# Design review: a helical minibinder for prophage CPS-53 integrase

The starting design is a 74-residue minibinder that lays two helices against prophage CPS-53 integrase from Enterobacterales. The target sequence may represent just one domain of that protein.

Target: MALTDVKVRSAKPTDKPYKLTDGEGMHLMVHPNGSKYWRLQYRFDGKQKMLALGIYPEISLSEARQRRDEAKRQVANAIDPSEQKKVEKQARKATVENTFKAIALEWHEYKRPNWSKGYAEDIMEAFENDIFPDIGKRPVAEIKPLEILSSLRKLEKRGVLDKLRKNPPSL

Starting design: MSREEREEYMEGYIADLEEILGMILRMRPMDEYDMPGDGETQEEIYERYDELFRELREILERILEAMREADRRR

Backbone model:
């Protein structure tokens, strides 16, 4: 039987978790602590799987149904909604955890085979002297665009001229 | 080094800086929390980044010209 907003709102916790079924694999799980979780049980590649759709009342019955229907469309297209959710979380986590310095060092190593030792050192010196002190430890997702431009303006003021005088190109 | 070799060095140095800084500017805005902003379309978000890239290039061009000017005085 399909749920109603009244039944969802009025569901009371008991000393054990229990489920209220809505249909098409979705239920509301009522936890003893009073929390109410929307969950979808589905099959993918012959396996029974569960997808969390959200927490009531932040996620309403109608919103939960929309998320159910979207997940079912993914299954119909041979896309596992649980794996898609993991990929999105991992990508977001990697973006938050990756600092400017970490990305720049990875890029430098990627480019290094195409560069002379002296040139590779010149690029790294610009990072270490003018950019990393300000924004190197910042997660990339949190860096304000003006902070990058500000760091580049410091390079402009210090003058790559100073570098050419002190450490001529190694070419 | 010839003048032509020094010019190539200066241009390559600026291009490599533009590459990494431009990559990071593009990476920053595209997580799930930046799409679309309150009252902004996806196109409006991309337009803001186009303005940032123009400013990035303008600063880099000034640095390059300063390097060229210093090289001419040698």
């Amino acid at each position: 039987m399909a749920l109603t907003d009244v039944k969802v709102r009025s569901a009371k916790p008991t000393d054990k978790p229990y489920k209220l079924t809505d249909g098409e694999g979705m239920h509301l799980m009522v936890h003893p602590n009073g929390s109410k979780y929307w969950r979808l049980q589905y099959r993918f590649d012959g396996k029974q799987k569960m997808l969390a759709l959200g927490i009531y009342p932040e996620i309403s019955l109608s919103e939960a149904r929309q998320r159910r229907d979207e997940a079912k469309r993914q299954v119909a297209n041979a896309i596992d909604p649980s794996e898609q959710k993991k990929v999105e979380k991992q990508a977001r986590k990697a973006t938050v955890e990756n600092t400017f310095k970490a990305i720049a060092l990875e890029w430098h190593e990627y480019k290094r085979p195409n560069w002379s030792k002296g040139y590779a050192e010149d690029i790294m010196e610009a990072f270490e002297n003018d950019i990393f002190p300000d924004i190197g430890k910042r997660p990339v997702a949190e860096i304000k665009p003006l902070e990058i431009l500000s760091s580049l303006r410091k390079l402009e003021k210090r003058g790559v001229l100073d570098k050419l005088r002190k450490n001529p190109p190694s070419l | 080094m010839s003048r032509e070799e020094r010019e190539e060095y200066m241009e390559g140095y600026i291009a490599d800086l533009e590459e990494i800084l431009g990559m990071i500017l593009r990476m920053r805005p595209m997580d799930e929390y930046d799409m679309p902003g309150d009252g902004e379309t996806q196109e409006e978000i991309y337009e803001r980044y186009d303005e940032l890239f123009r400013e990035l290039r303008e600063i880099l061009e000034r640095i390059l010209e300063a390097m060229r000017e210093a090289d001419r005085r040698r």

Binder helix 1 sets I20, L21 and I24 into a hydrophobic patch that includes target F100, W107, F127 and L152. Nearby, binder Y9, Y13 and D16 gather around target Y119, and binder D16 and E19 pair with target K111. Helix 2 runs along the target from P145 to V160.

All structures and effects on binding here are computed, reflecting a model's judgment of the interface rather than measurement. Each variant is made from, and compared with, the best design so far, called the working design.

## Helix 1 and the hydrophobic patch

I20F outperforms the starting design in silico and becomes the working design. The isoleucine touches target A104, W107 and F127. Phenylalanine keeps these and, as the binder resettles, also reaches F100 and I103. The larger ring probably fills this aromatic hollow more completely, although binder D16 loses its salt bridge to target K111.

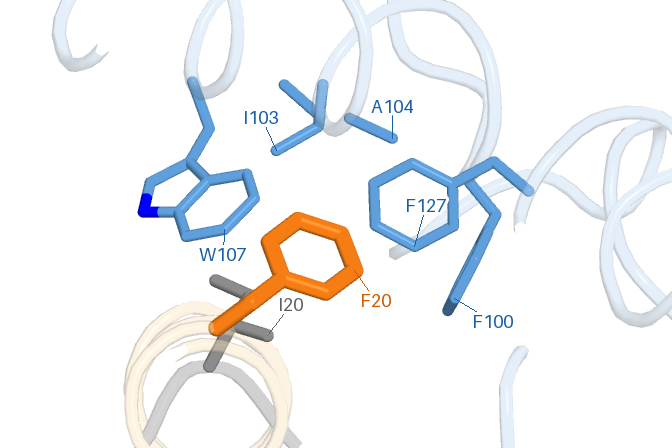
I20F, with the old side chain in gray, the new one in orange, and target F100, I103, A104, W107 and F127 in blue. Only one of the repeated predictions is pictured each time, with dashes for its possible hydrogen bonds; the description keeps to bonds found in a majority of the models.

With G12Q+L21F the modelled interface improves, and both swaps are carried forward. Binder position 12 hydrogen-bonds to target Y119 through the backbone with either residue. Position 21 keeps target L152 and exchanges F100 for I131 and I148, while the salt bridge to K111 returns. A better hydrophobic fit at 21 is plausible, but neither swap is tested alone.

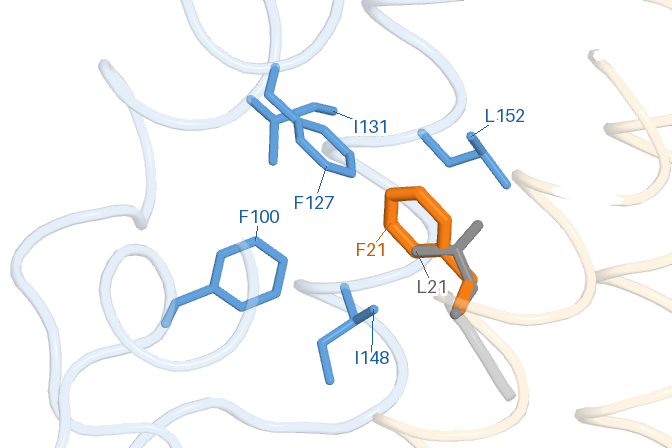
L21F among target F100, F127, I131, I148 and L152.

R6D+F20M is expected to reduce affinity and is set aside. Binder position 6 has no lasting target contact before or after. Methionine at 20 retains target F100, W107 and F127 but loses A104. The cost could come from looser packing, the charge reversal, or both.

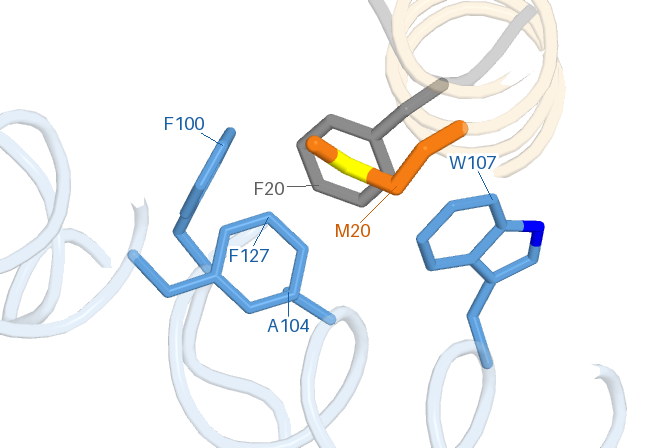
F20M beside target F100, A104, W107 and F127.

## Around target Y119 and the ends of helix 2

Y13M+Q42Y underperforms in silico, so the working design stands. Methionine at 13 preserves the contacts with target Y119 and I123 and adds D122. Position 42 gives up only a glancing touch on target Q66. These local changes explain little, but the binder also moves, breaking the hydrogen bond from its E19 to target W107.

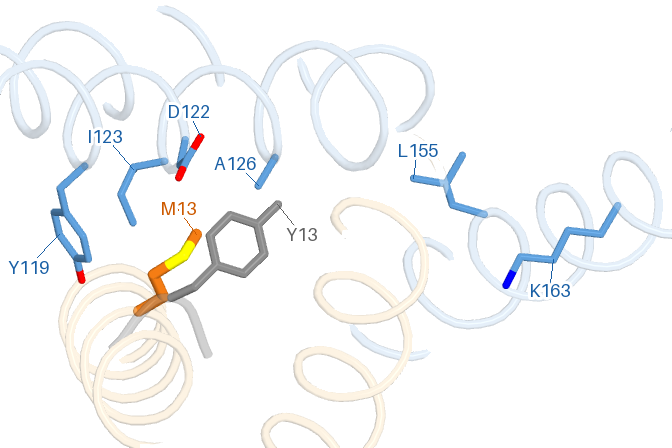
Y13M with nearby target residues, including Y119, D122 and I123.

M67Q is computed to be unfavorable and is not kept. Near the end of helix 2, methionine rests against target V160, whereas glutamine finds no stable partner. A polar amide presumably makes a poor substitute for that hydrophobic contact, despite the similar side-chain length.

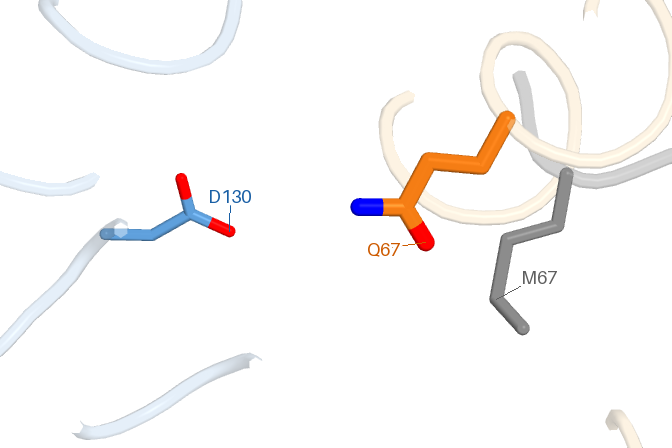
M67Q, shown with target D130.

F20M+Q42W leaves predicted binding about the same and is not adopted. Methionine at 20 again loses target A104, while tryptophan at 42 lies against target K19 and R39, whose long cationic side chains can suit an aromatic face. A gain may be offsetting a loss, or both swaps may be nearly neutral.

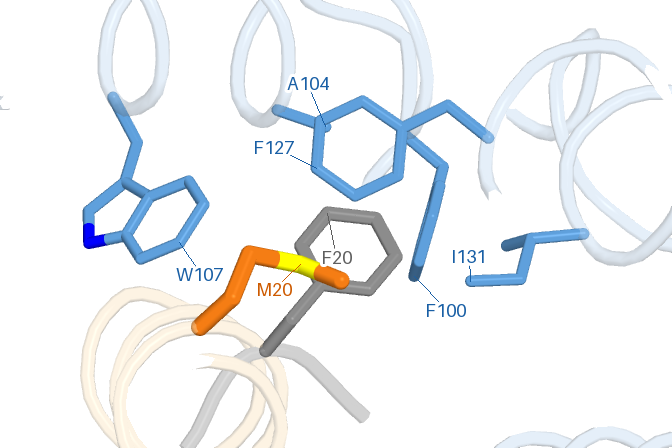
F20M amid target F100, A104, W107, F127 and I131.

Y9D makes the design less likely to bind, by the model, and tyrosine stays. Its ring contacts target Y119 and L171, and it hydrogen-bonds to D122. Aspartate only grazes Y119. It is probably too short to replace the ring, and its negative charge is an unpromising match for D122.

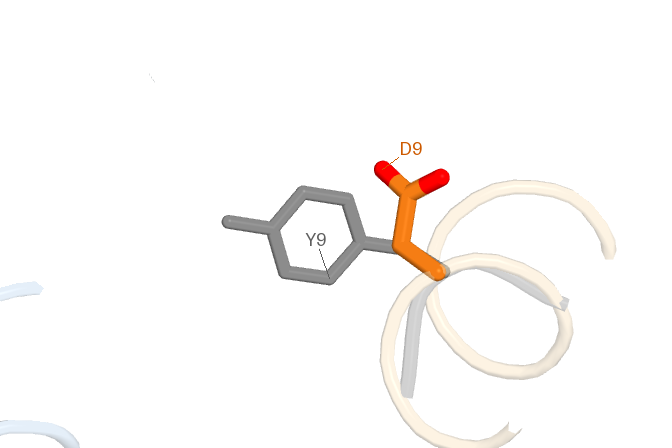
Y9D, with no target residue near enough to be drawn.

The modelled interface deteriorates with M67V, which is dropped. Valine meets target L161 instead of V160, and binder E19 and R28 lose hydrogen bonds to target W107 and the I143 backbone, respectively. Together with the glutamine result, this suggests that position 67 needs reach as well as hydrophobicity.

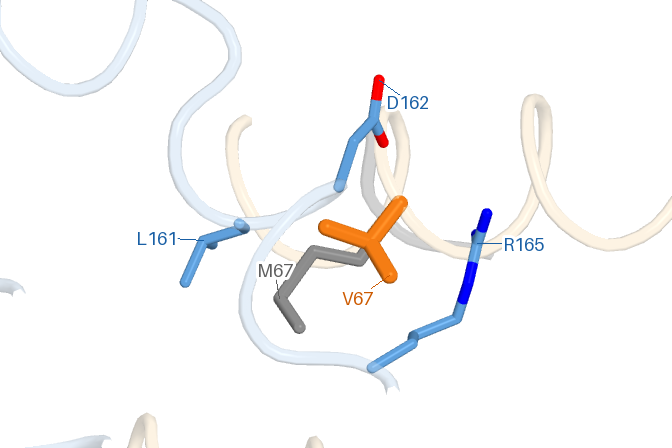
M67V near target L161, D162 and R165.

## The C-terminal part of helix 1

E32Q is computed to be roughly neutral, and the working design keeps its glutamate. The swap removes a salt bridge to target K144, and glutamine forms no lasting contact in its place. That ion pair seems to contribute little, as is common where water competes for the charges.

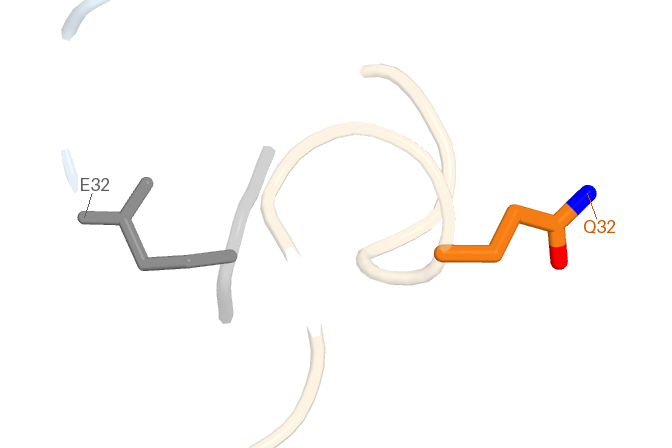
E32Q, with no target residue within drawing distance.

I24V performs on a par with the working design in silico and is not retained. The shorter valine still touches target F100 and I148 but no longer reaches I103. This part of the patch apparently tolerates a slightly smaller branched side chain.

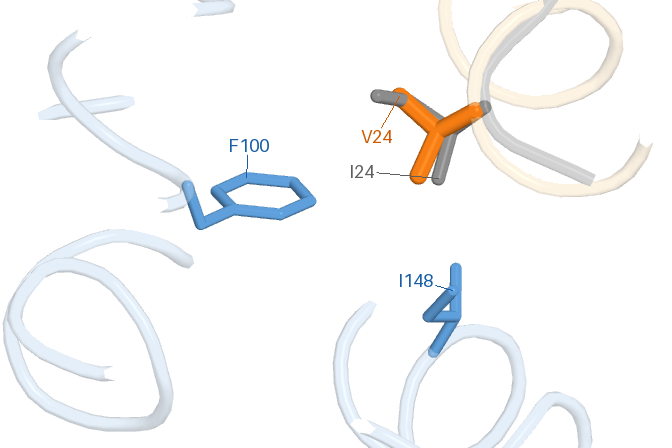
I24V next to target F100 and I148.

P29L is expected to enhance affinity and joins the working design. Proline contacts target A141, whereas leucine, with the binder repositioned, meets Y37 on a target strand. Binder R26 now reaches target I55, and binder R28 gains a hydrogen bond to the backbone of target V140. Leucine offers a larger hydrophobic surface and restores the backbone NH that proline lacks, so both packing and helix geometry may contribute.

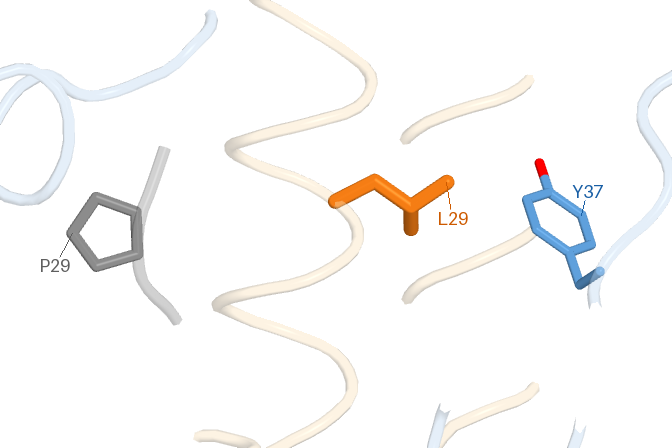
P29L alongside target Y37.

## Helix 2, the target's strands and the central patch

D50H has little effect on the modelled interface and is left out. Aspartate lies against target H31, while histidine makes no persistent contact. Binder E43 picks up a hydrogen bond to H31, which may compensate.

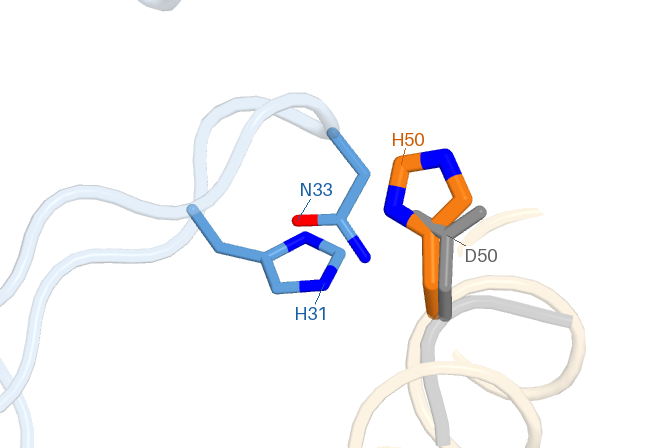
D50H near target H31 and N33.

F20M+R62K is about as likely to bind as the working design, by the model, and does not replace it. Here methionine touches the same target residues as phenylalanine, including A104, so a ring at 20 seems not to be essential. Lysine at 62 loses arginine's salt bridge to target E156 but also its close approach to the positive R153, changes that may cancel.

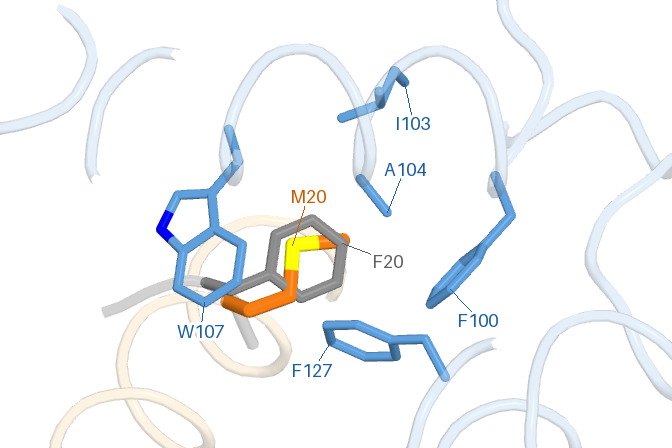
F20M surrounded by target F100, I103, A104, W107 and F127.

Expected affinity is essentially unchanged by D50E+L52Y, and neither swap is carried forward. Glutamate at 50 loses touch with target H31. Tyrosine at 52 keeps target P145 and L146 and adds L149, while binder L29 parts from target Y37. Contacts appear to be redistributed without net benefit.

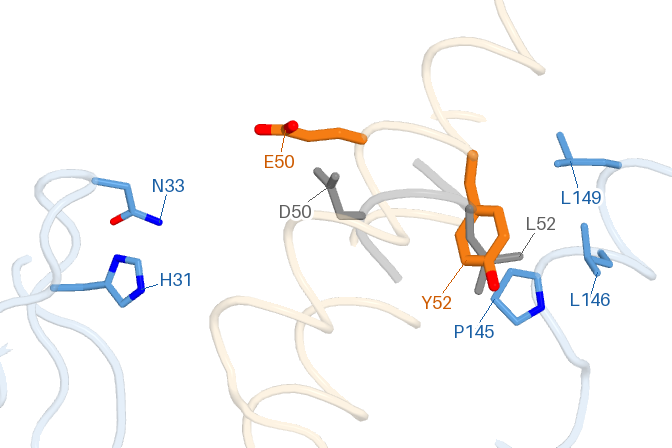
D50E+L52Y with target H31, N33, P145, L146 and L149.

M23Q+Q42M underperforms in silico and is discarded. Methionine at 23 leans on target W107, whereas glutamine only brushes it and I103. Position 42 goes from skimming target M50 to contacting R39, M50, L51 and A52. Losing hydrophobic cover on W107 may outweigh these additions, though the two effects cannot be separated.

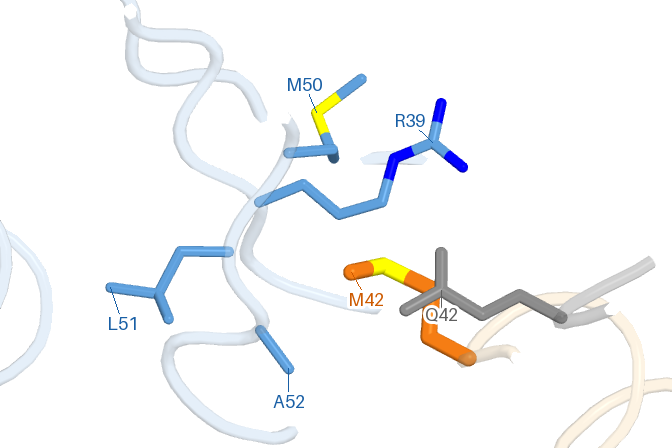
Q42M beside target R39, M50, L51 and A52.

## The whole interface

The best design overall carries G12Q+I20F+L21F+P29L and outperforms the starting design in silico by a wide margin, with a confidently predicted interface.

Final design: MSREEREEYMEQYIADLEEFFGMILRMRLMDEYDMPGDGETQEEIYERYDELFRELREILERILEAMREADRRR

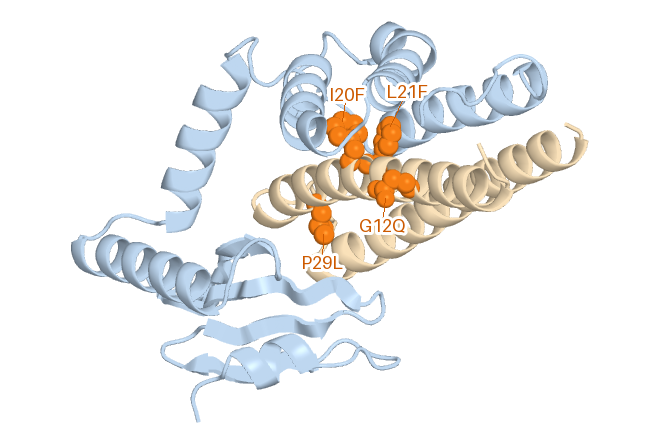
The final complex, with the target pale blue, the binder pale orange, and side chains that differ from the start as orange spheres.

The predictions favor a binder that fills the target's hydrophobic patch with large nonpolar side chains. Phenylalanine is preferred to isoleucine at binder position 20, where methionine is tolerated in some combinations, and F21 is favored in company with Q12. Position 24 accepts isoleucine or valine. At 29, facing target Y37, leucine is preferred to proline.

Around this core, the favored design keeps Y9 and Y13 against target Y119, M23 on W107, and the acidic D16 and E19 beside K111. Leucines and isoleucine on helix 2 cover target P145, L149 and L152. Methionine is the preferred residue tried at 67, although it shows no steady contact in the final model.

The predictions argue against aspartate at 9 and glutamine or valine at 67, and, less certainly, against the swaps at 6, 13 and 23, which appear only in pairs. Peripheral salt bridges from binder positions 32 and 62 look dispensable, and variants that add contacts at 42 or 52 bring no computed gain.